Scientist: The target is ClpS, the adapter of the ATP-dependent Clp protease, from Rhizobiaceae: MANDTTLKPTTKPKLERPKLYKVMLLNDDYTPREFVIMVLKAVFRMSEEAGYRVMMTAHKMGTSVVMVAAKDIAETKAQEAVDLAKAADFPLMFITEPEE

The starting binder is an antibody Fv: VH: EVQLQQSGAELVKPGASVKLSCKASGYDFNFYHMHWVKQRPGRGLEWIGRIYPYNGDTKYNLKFKSKATLTVDKPSSTAYMQLSSLTSEDSAVYYCARLLSLFIRALAYWGQGTTLTVSS VL: QAVVTQESALTTSPGETVTLTCRSSTGAITTSNYANWVQEKPRHLFTGLIGGTNNRVPGVPARFSGSLIGNKAALTITGAQTEDEAIYFCALQTVRITVFGGGTKLTVL

The predicted pose of the binder on its target:
């Protein structure tokens, strides 16, 4: 009574580099810079000095790259940062986009 | 350099609607809030609301929530304000404005203003 | 909600120090209100002077300074000049809204 108990092998070796994603801090007019620094330190493990430079770039250029990571990691970190901002009722926003 | 160019003066009848425009240049339009401000003589300035062009998010002064509708067209870097059910109280000069930066949260960049006259 | 109150008019002379004030009906003004000062000159010429209480916009003369004094926000012009004759608006900002004062007409005689 062997009704197809065979497991099909699905080995497909693929030599393809995983796509990396940028997490970007967006400029906003209202989030206090101390809160922005706190998020950059807590979620992205930045030094205070690096966080300040990232924040300065976002204010000058409109956006700033915070990290580059695999898609799942980038999206998770961006969402953690956004959730902290929402909990504090700030409009601070982080987004992800492919690195190309 | 940052520039905000507003549409020309409008003469409209009570009960009508009007759509004012503010074309931005010299910066990345998507990532800076656009503010709208009303000025009548002797009444000072009144903040109407703001819009974040990236995602269209808006905040309104409660006084204007049923009067004004803020939108953007990202490809043309243009912000719009529609004013509905016009009355003589809506006769004013309307400005668009942008903050300088988060570090200097000053309303540094202003459009030239659009004069709206609501007249029978 | 909040009403922001300014002096309606002030008169000063060239070289004098003058202070304009801004008060909120809801309580003391703090750094969390990000007080703004905007200058209006004839023909609707608006210039941002100060934001975030005390941060001068680049290019604004050093004679303009912002501060908190008691429960109020203040704009101080140290050594007023005839070209400083203008209307000055304060604005208080929160995450949700911005509220302007009625403006102070400054005359420099």
């Amino acid at each position: 009574m062997a009704n197809d108990t065979t497991l099909k092998p699905t080995t497909k070796p693929k030599l393809e580099r995983p796509k990396l994603y940028k997490v970007m801090l967006l400029n906003d007019d209202y989030t206090p810079r101390e809160f922005v620094i706190m998020v950059l330190k807590a979620v992205f493990r930045m030094s205070e000095e690096a966080g300040y430079r990232v924040m300065m770039t976002a204010h000058k250029m409109g956006t700033s790259v915070v990290m580059v990571a695999a898609k799942d990691i980038a999206e998770t970190k961006a969402q953690e940062a956004v959730d902290l901002a929402k909990a504090a009722d700030f409009p601070l926003m982080f987004i992800t986009e492919p690195e190309e | 350099e940052v520039q905000l160019q507003q549409s020309g003066a409008e003469l409209v009848k009570p009960g009508a609607s009007v759509k004012l425009s503010c074309k931005a240049s010299g910066y990345d339009f998507n990532f800076y809030h656009m503010h709208w401000v009303k000025q009548r003589p002797g009444r000072g300035l009144e903040w109407i609301g703001r819009i974040y062009p990236y995602n269209g998010d808006t905040k309104y002064n409660l006084k204007f929530k049923s009067k004004a509708t803020l939108t953007v067209d990202k490809p043309s870097s243009t912000a719009y304000m529609q004013l509905s059910s016009l009355t003589s109280e809506d006769s004013a000069v309307y400005y668009c404005a942008r903050l300088l930066s988060l570090f200097i949260r000053a309303l540094a960049y202003w459009g030239q203003g659009t004069t709206l006259t609501v007249s029978s | 909600q909040a009403v922001v109150t300014q002096e309606s008019a002030l008169t000063t002379s060239p070289g004098e120090t003058v202070t304009l004030t801004c008060r909120s009906s809801t309580g003391a003004i703090t750094t969390s209100n990000y007080a703004n000062w905007v200058q209006e000159k004839p023909r609707h010429l608006f210039t941002g002077l100060i934001g975030g209480t005390n941060n001068r916009v680049p290019g604004v003369p050093a004679r303009f300074s912002g501060s908190l004094i008691g429960n109020k926000a203040a704009l101080t012009i140290t050594g007023a000049q005839t070209e400083d004759e203008a209307i000055y608006f304060c604005a208080l900002q929160t995450v949700r809204i911005t509220v302007f004062g009625g403006g102070t007409k400054l005359t420099v005689l």

Where does it sit?

Colleague: Over the target's loop from Asn27 to Pro32, the helix bearing His59, and the loop around Phe90. Nothing here is assayed; all structures and effects on binding are model predictions. Numbering is sequential along each chain, and residues without VH or VL are the target's.

Scientist: What is the expected affinity change for VH Tyr32 to Arg?

Colleague: A decrease. This CDR-H1 tyrosine rests against Asn27 and Gly62 and hydrogen-bonds to the backbone of His59, Lys60 and Gly62. The mutant cannot be placed reliably, but losing those bonds may be the cost.

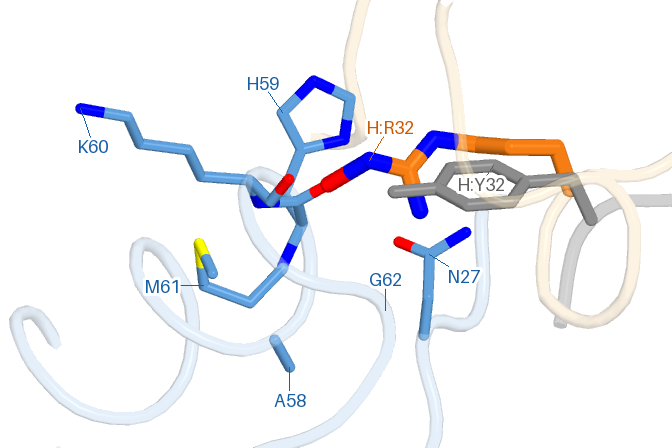
VH Tyr32 to Arg near Asn27, His59, Lys60 and Gly62, with the old side chain gray, the new one orange and target residues blue. In every panel, a dashed line is a polar contact in that particular model; a bond that most other predictions lack is treated as absent in the text.

Scientist: Should I expect VH Leu102 to Arg to leave binding intact, or change it?

Colleague: Change it, much for the better, in the prediction. This CDR-H3 leucine only contacts Asp29. Arginine adds a salt bridge with Asp28, backbone hydrogen bonds to Asp28 and Thr31, and packing against Arg33 and Val36. A long cation seems well matched to this acidic loop. Meanwhile VH Tyr32 shifts onto Asp29, giving up its bonds to His59 and Lys60. This mutant becomes the current lead.

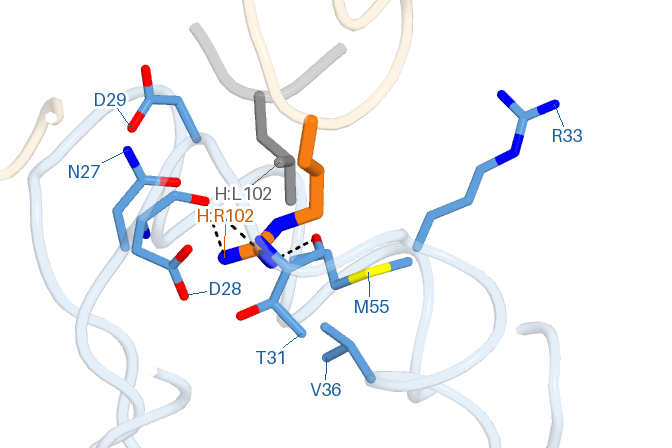
VH Leu102 to Arg with Asp28, Asp29, Thr31, Arg33 and Val36.

Scientist: Would you expect VH Arg102 to Tyr to loosen the hold?

Colleague: Yes, the predicted hold loosens greatly. Tyrosine still lies along the loop and bonds to the backbone of Thr31 and Arg33, but the Asp28 salt bridge goes. Broad contact apparently cannot replace the charge.

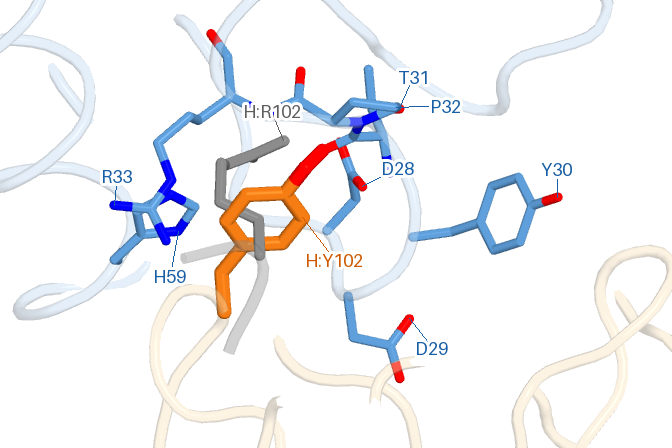
VH Arg102 to Tyr with Asp28 through Arg33 and His59.

Scientist: Does VH Phe103 to Leu reduce binding?

Colleague: Yes, sharply, as modelled. The CDR-H3 ring lies against the target's Arg33, Tyr52, Met55, Met56 and His59, whereas leucine keeps only Arg33 and Met56. It is probably too small to cover this helical surface.

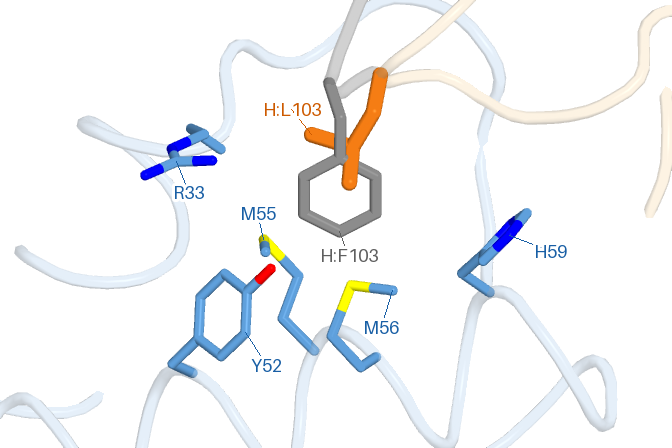
VH Phe103 to Leu with the target's Arg33, Tyr52, Met55, Met56 and His59.

Scientist: What affinity change is expected from VH Ser101 to Thr?

Colleague: A large decrease. This CDR-H3 serine only grazes Asp29 and His59, and the mutant has no dependable pose. The extra methyl might disturb the loop, but the contacts don't say.

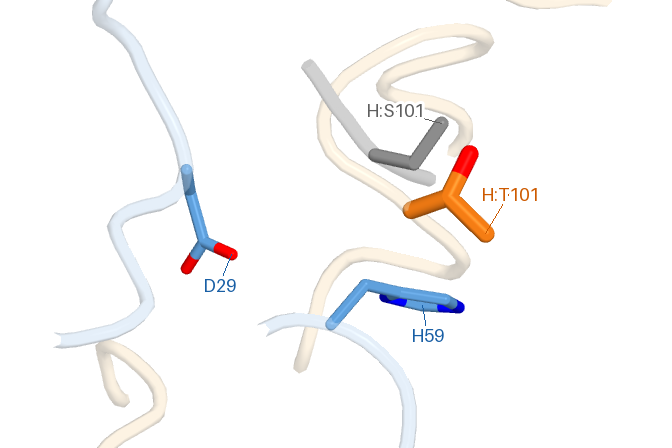
VH Ser101 to Thr beside Asp29 and His59.

Scientist: Should VH Leu99 to Lys leave binding intact?

Colleague: No, the prediction changes much for the worse. In CDR-H3, leucine sits against Asp29 and Tyr30. Lysine keeps only Asp29, without a salt bridge, and VH His35 also stops packing against Tyr30. This spot seems to need a nonpolar side chain, despite the nearby acid.

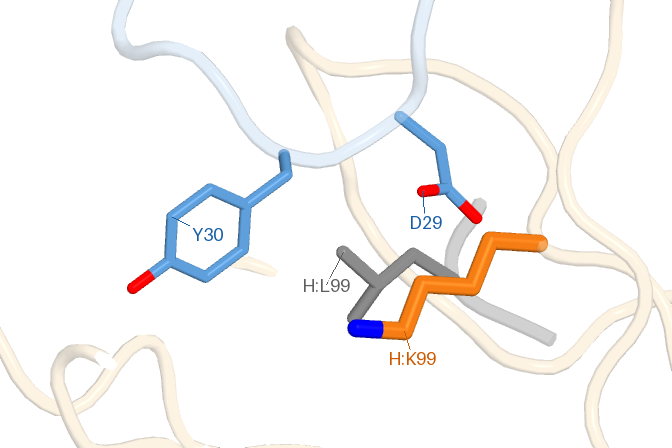
VH Leu99 to Lys beside Asp29 and Tyr30.

Scientist: Would VH Arg102 to Ala loosen the hold?

Colleague: Yes, it is predicted to loosen. Alanine touches only Asp29, presumably being too short to replace any of arginine's salt bridging or hydrogen bonding.

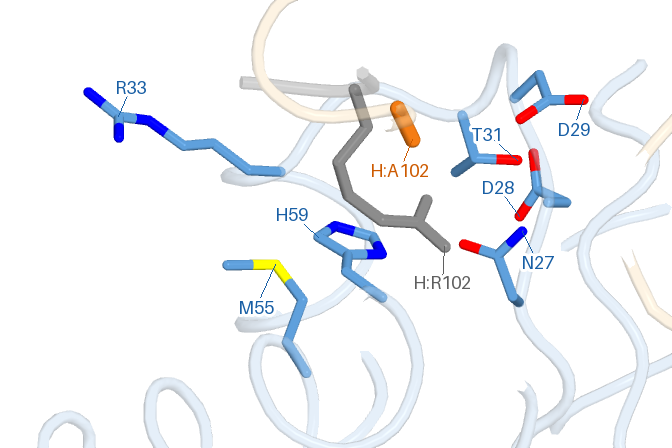
VH Arg102 to Ala with Asp28, Asp29, Thr31 and Arg33.

Scientist: Does VH Tyr52 to Lys reduce binding?

Colleague: Yes, computed binding falls steeply. This CDR-H2 tyrosine bonds to the Asn27 backbone and leans on Asp28. The mutant's placement is uncertain, so I can only suggest that flexible lysine fails to mimic a hydroxyl held on a rigid ring.

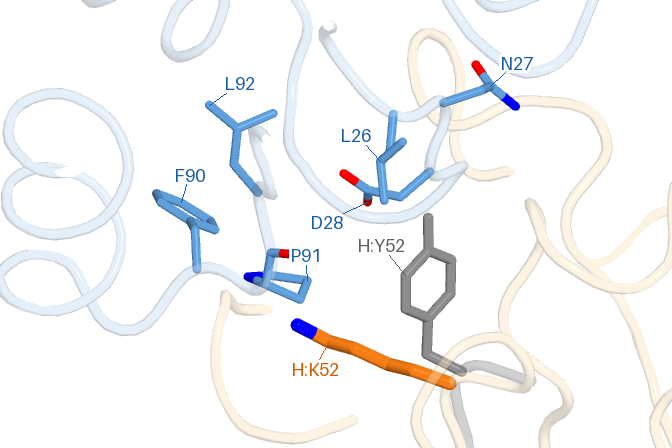
VH Tyr52 to Lys, overlaid on the earlier design's pose, near Leu26, Asn27, Asp28 and Pro91.

Scientist: What is the expected affinity change for VH Arg50 to Glu?

Colleague: A decrease. Both side chains pack against Tyr30 from CDR-H2, and glutamate even adds a hydrogen bond to it. Perhaps a negative charge is unwelcome facing an acidic site, though the direct contacts don't explain the loss.

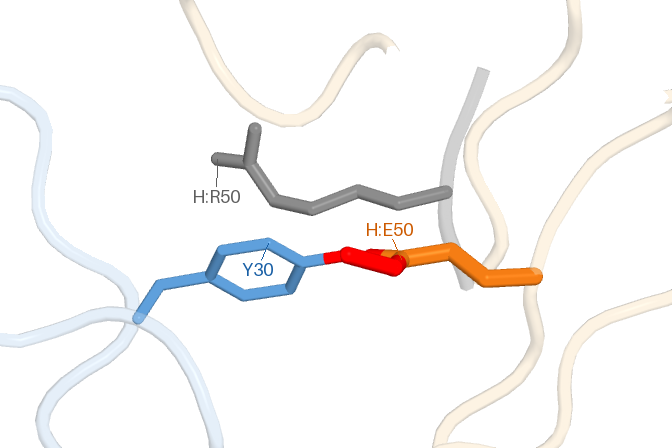
VH Arg50 to Glu beside Tyr30.

Scientist: Should I expect VH Ser101 to Phe to change binding?

Colleague: Yes, the model has it far worse. Serine's light touch gives way to a ring against His59, while VH Phe31 loses Asn27 and VH His33 loses Asp28. Together with the threonine result, this suggests little tolerance for anything larger than serine.

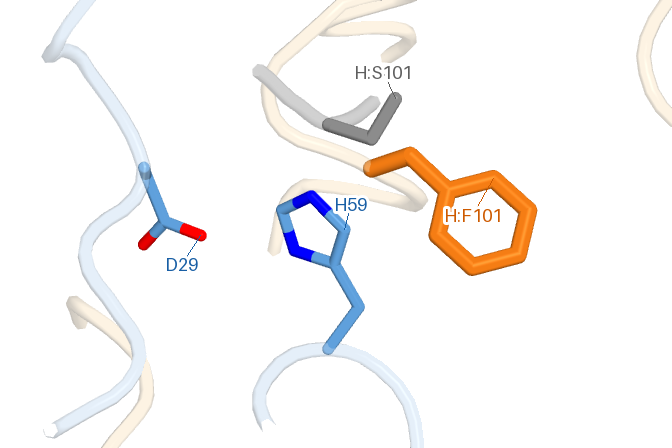
VH Ser101 to Phe beside Asp29 and His59.

Scientist: Would you expect VL Ile97 to Gly to loosen the hold?

Colleague: Yes, I would expect it to loosen. Isoleucine only brushes Tyr30, and glycine makes no lasting contact. But VL Thr94 loses its backbone bond to Tyr30, and VL Val95 leaves Asp89 and Phe90. Glycine may make CDR-L3 too flexible.

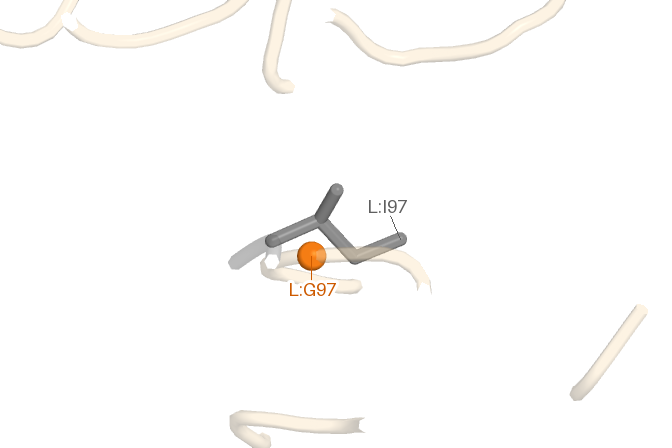
VL Ile97 to Gly, with no target residue near enough to draw.

Scientist: Does VH Arg102 to Gln reduce binding?

Colleague: Yes, by a wide predicted margin. Glutamine contacts Asp28 and Asp29 but makes neither the salt bridge nor the backbone bonds, so polarity alone seems insufficient. The contacts don't explain why alanine suffers less.

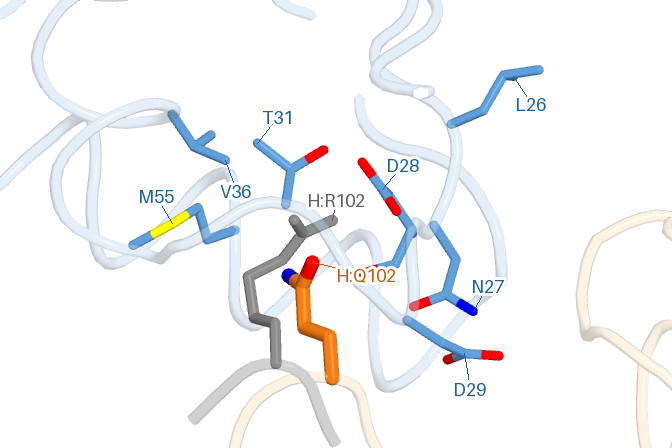
VH Arg102 to Gln with Asp28, Asp29, Thr31 and Val36.

Scientist: What affinity change is expected from VL Thr98 to Asp?

Colleague: None to speak of. Threonine hardly reaches Tyr30, whereas aspartate hydrogen-bonds to it, and VL Tyr34 gains a bond to Glu34. However, VL Thr94 loses its Tyr30 bond and VL Val95 loses Asp89 and Phe90. The gains and losses may cancel, and the current lead stays.

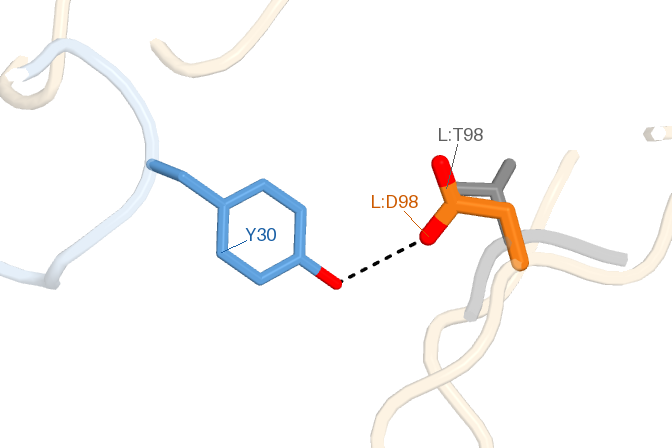
VL Thr98 to Asp beside Tyr30.

Scientist: Should VH Tyr32 to Arg, now made on the current lead, leave binding intact or change it?

Colleague: Change it, for the better, by prediction. Here tyrosine packs against Asp29. Arginine keeps that contact, adds a salt bridge to it, and bonds to the His59 backbone. VH Arg98 also pairs with Asp29, although VH His33 loses its bonds there. With VH Arg102 present, tyrosine has already surrendered backbone bonds, so there is probably less to lose than in the starting design. This becomes the current lead.

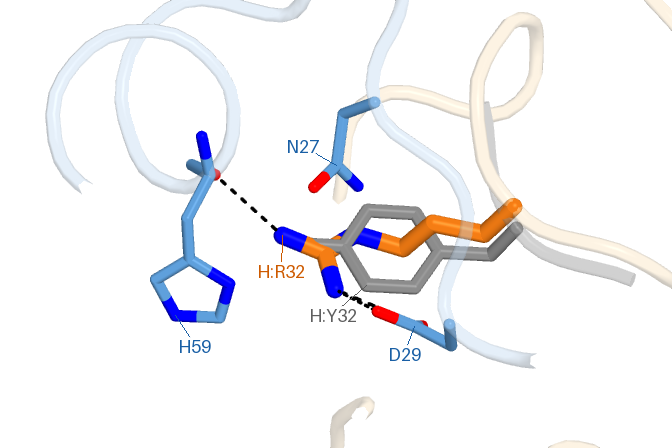
VH Tyr32 to Arg with Asn27, Asp29 and His59.

Scientist: Would VL Gln93 to Ile loosen the hold?

Colleague: No, the modelled hold tightens. Either CDR-L3 residue merely skims Tyr30, so the effect looks indirect. VH His33 regains its Asp29 backbone bond and Tyr30 packing while leaving Asp28 and Pro91, and VH His35 bonds to Tyr30. Isoleucine may help settle these neighbours. It is carried into the current lead.

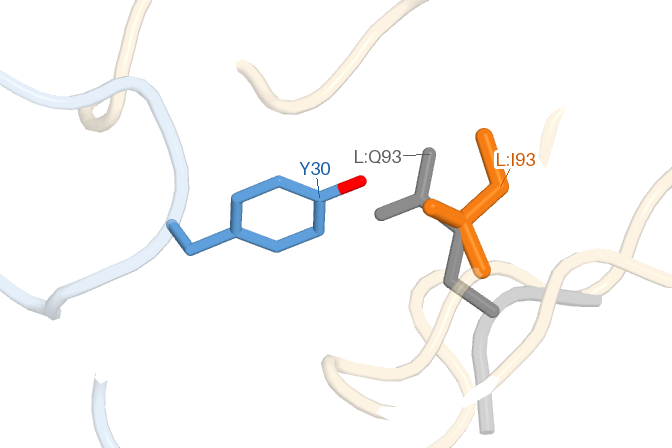
VL Gln93 to Ile beside Tyr30, with the old binder overlaid on the new pose.

Scientist: Does VH Phe31 to Met reduce binding?

Colleague: Yes, the computed reduction is large. This CDR-H1 phenylalanine covers Leu26, Gly62 and Thr63, and its backbone bonds to Asn27. Methionine retains only Leu26 and Gly62, suggesting that a flat, rigid ring fits better than a flexible chain.

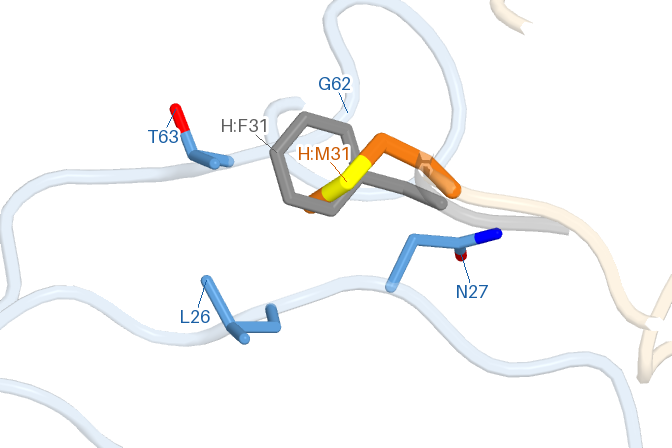
VH Phe31 to Met with Leu26, Asn27, Gly62 and Thr63.

Scientist: Which design is best overall?

Colleague: The one combining VH Leu102 to Arg, VH Tyr32 to Arg and VL Gln93 to Ile. It is predicted to bind far better than the start, with a confidently modelled interface: VH: EVQLQQSGAELVKPGASVKLSCKASGYDFNFRHMHWVKQRPGRGLEWIGRIYPYNGDTKYNLKFKSKATLTVDKPSSTAYMQLSSLTSEDSAVYYCARLLSRFIRALAYWGQGTTLTVSS VL: QAVVTQESALTTSPGETVTLTCRSSTGAITTSNYANWVQEKPRHLFTGLIGGTNNRVPGVPARFSGSLIGNKAALTITGAQTEDEAIYFCALITVRITVFGGGTKLTVL

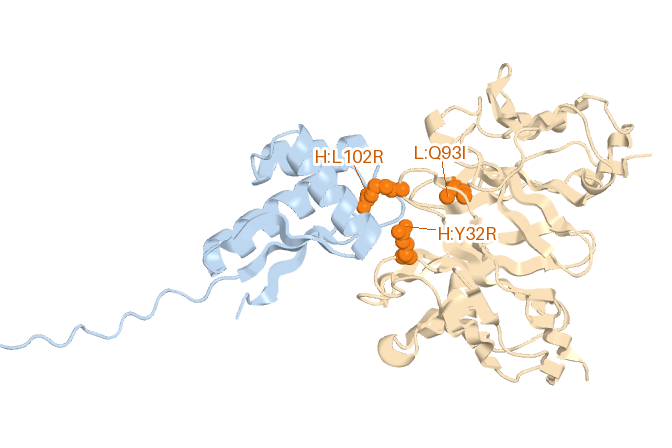
The final complex, with the target pale blue, the binder pale orange and side chains that differ from the start as orange spheres.

Scientist: So what does this target want from a binder?

Colleague: The predictions favor well-placed arginines at its acidic loop: VH Arg102 for Asp28 and, with that in place, VH Arg32 for Asp29. They favor aromatics around the loop, with VH Phe31 on Leu26 and Thr63, VH Tyr52 at the Asn27 backbone, and VH Phe103 on Met55, Met56 and His59. Tyr30 is best surrounded by nonpolar VH Leu99 and hydrogen-bonding VH His35 and VH Arg50, with VL Ile93 apparently helping indirectly.

They disfavor neutral replacements for VH Arg102, loss of those rings, enlarging VH Ser101, an acid in place of VH Arg50, and glycine in place of VL Ile97. Positive charge is no general remedy either, since lysine fares poorly in place of both VH Leu99 and VH Tyr52.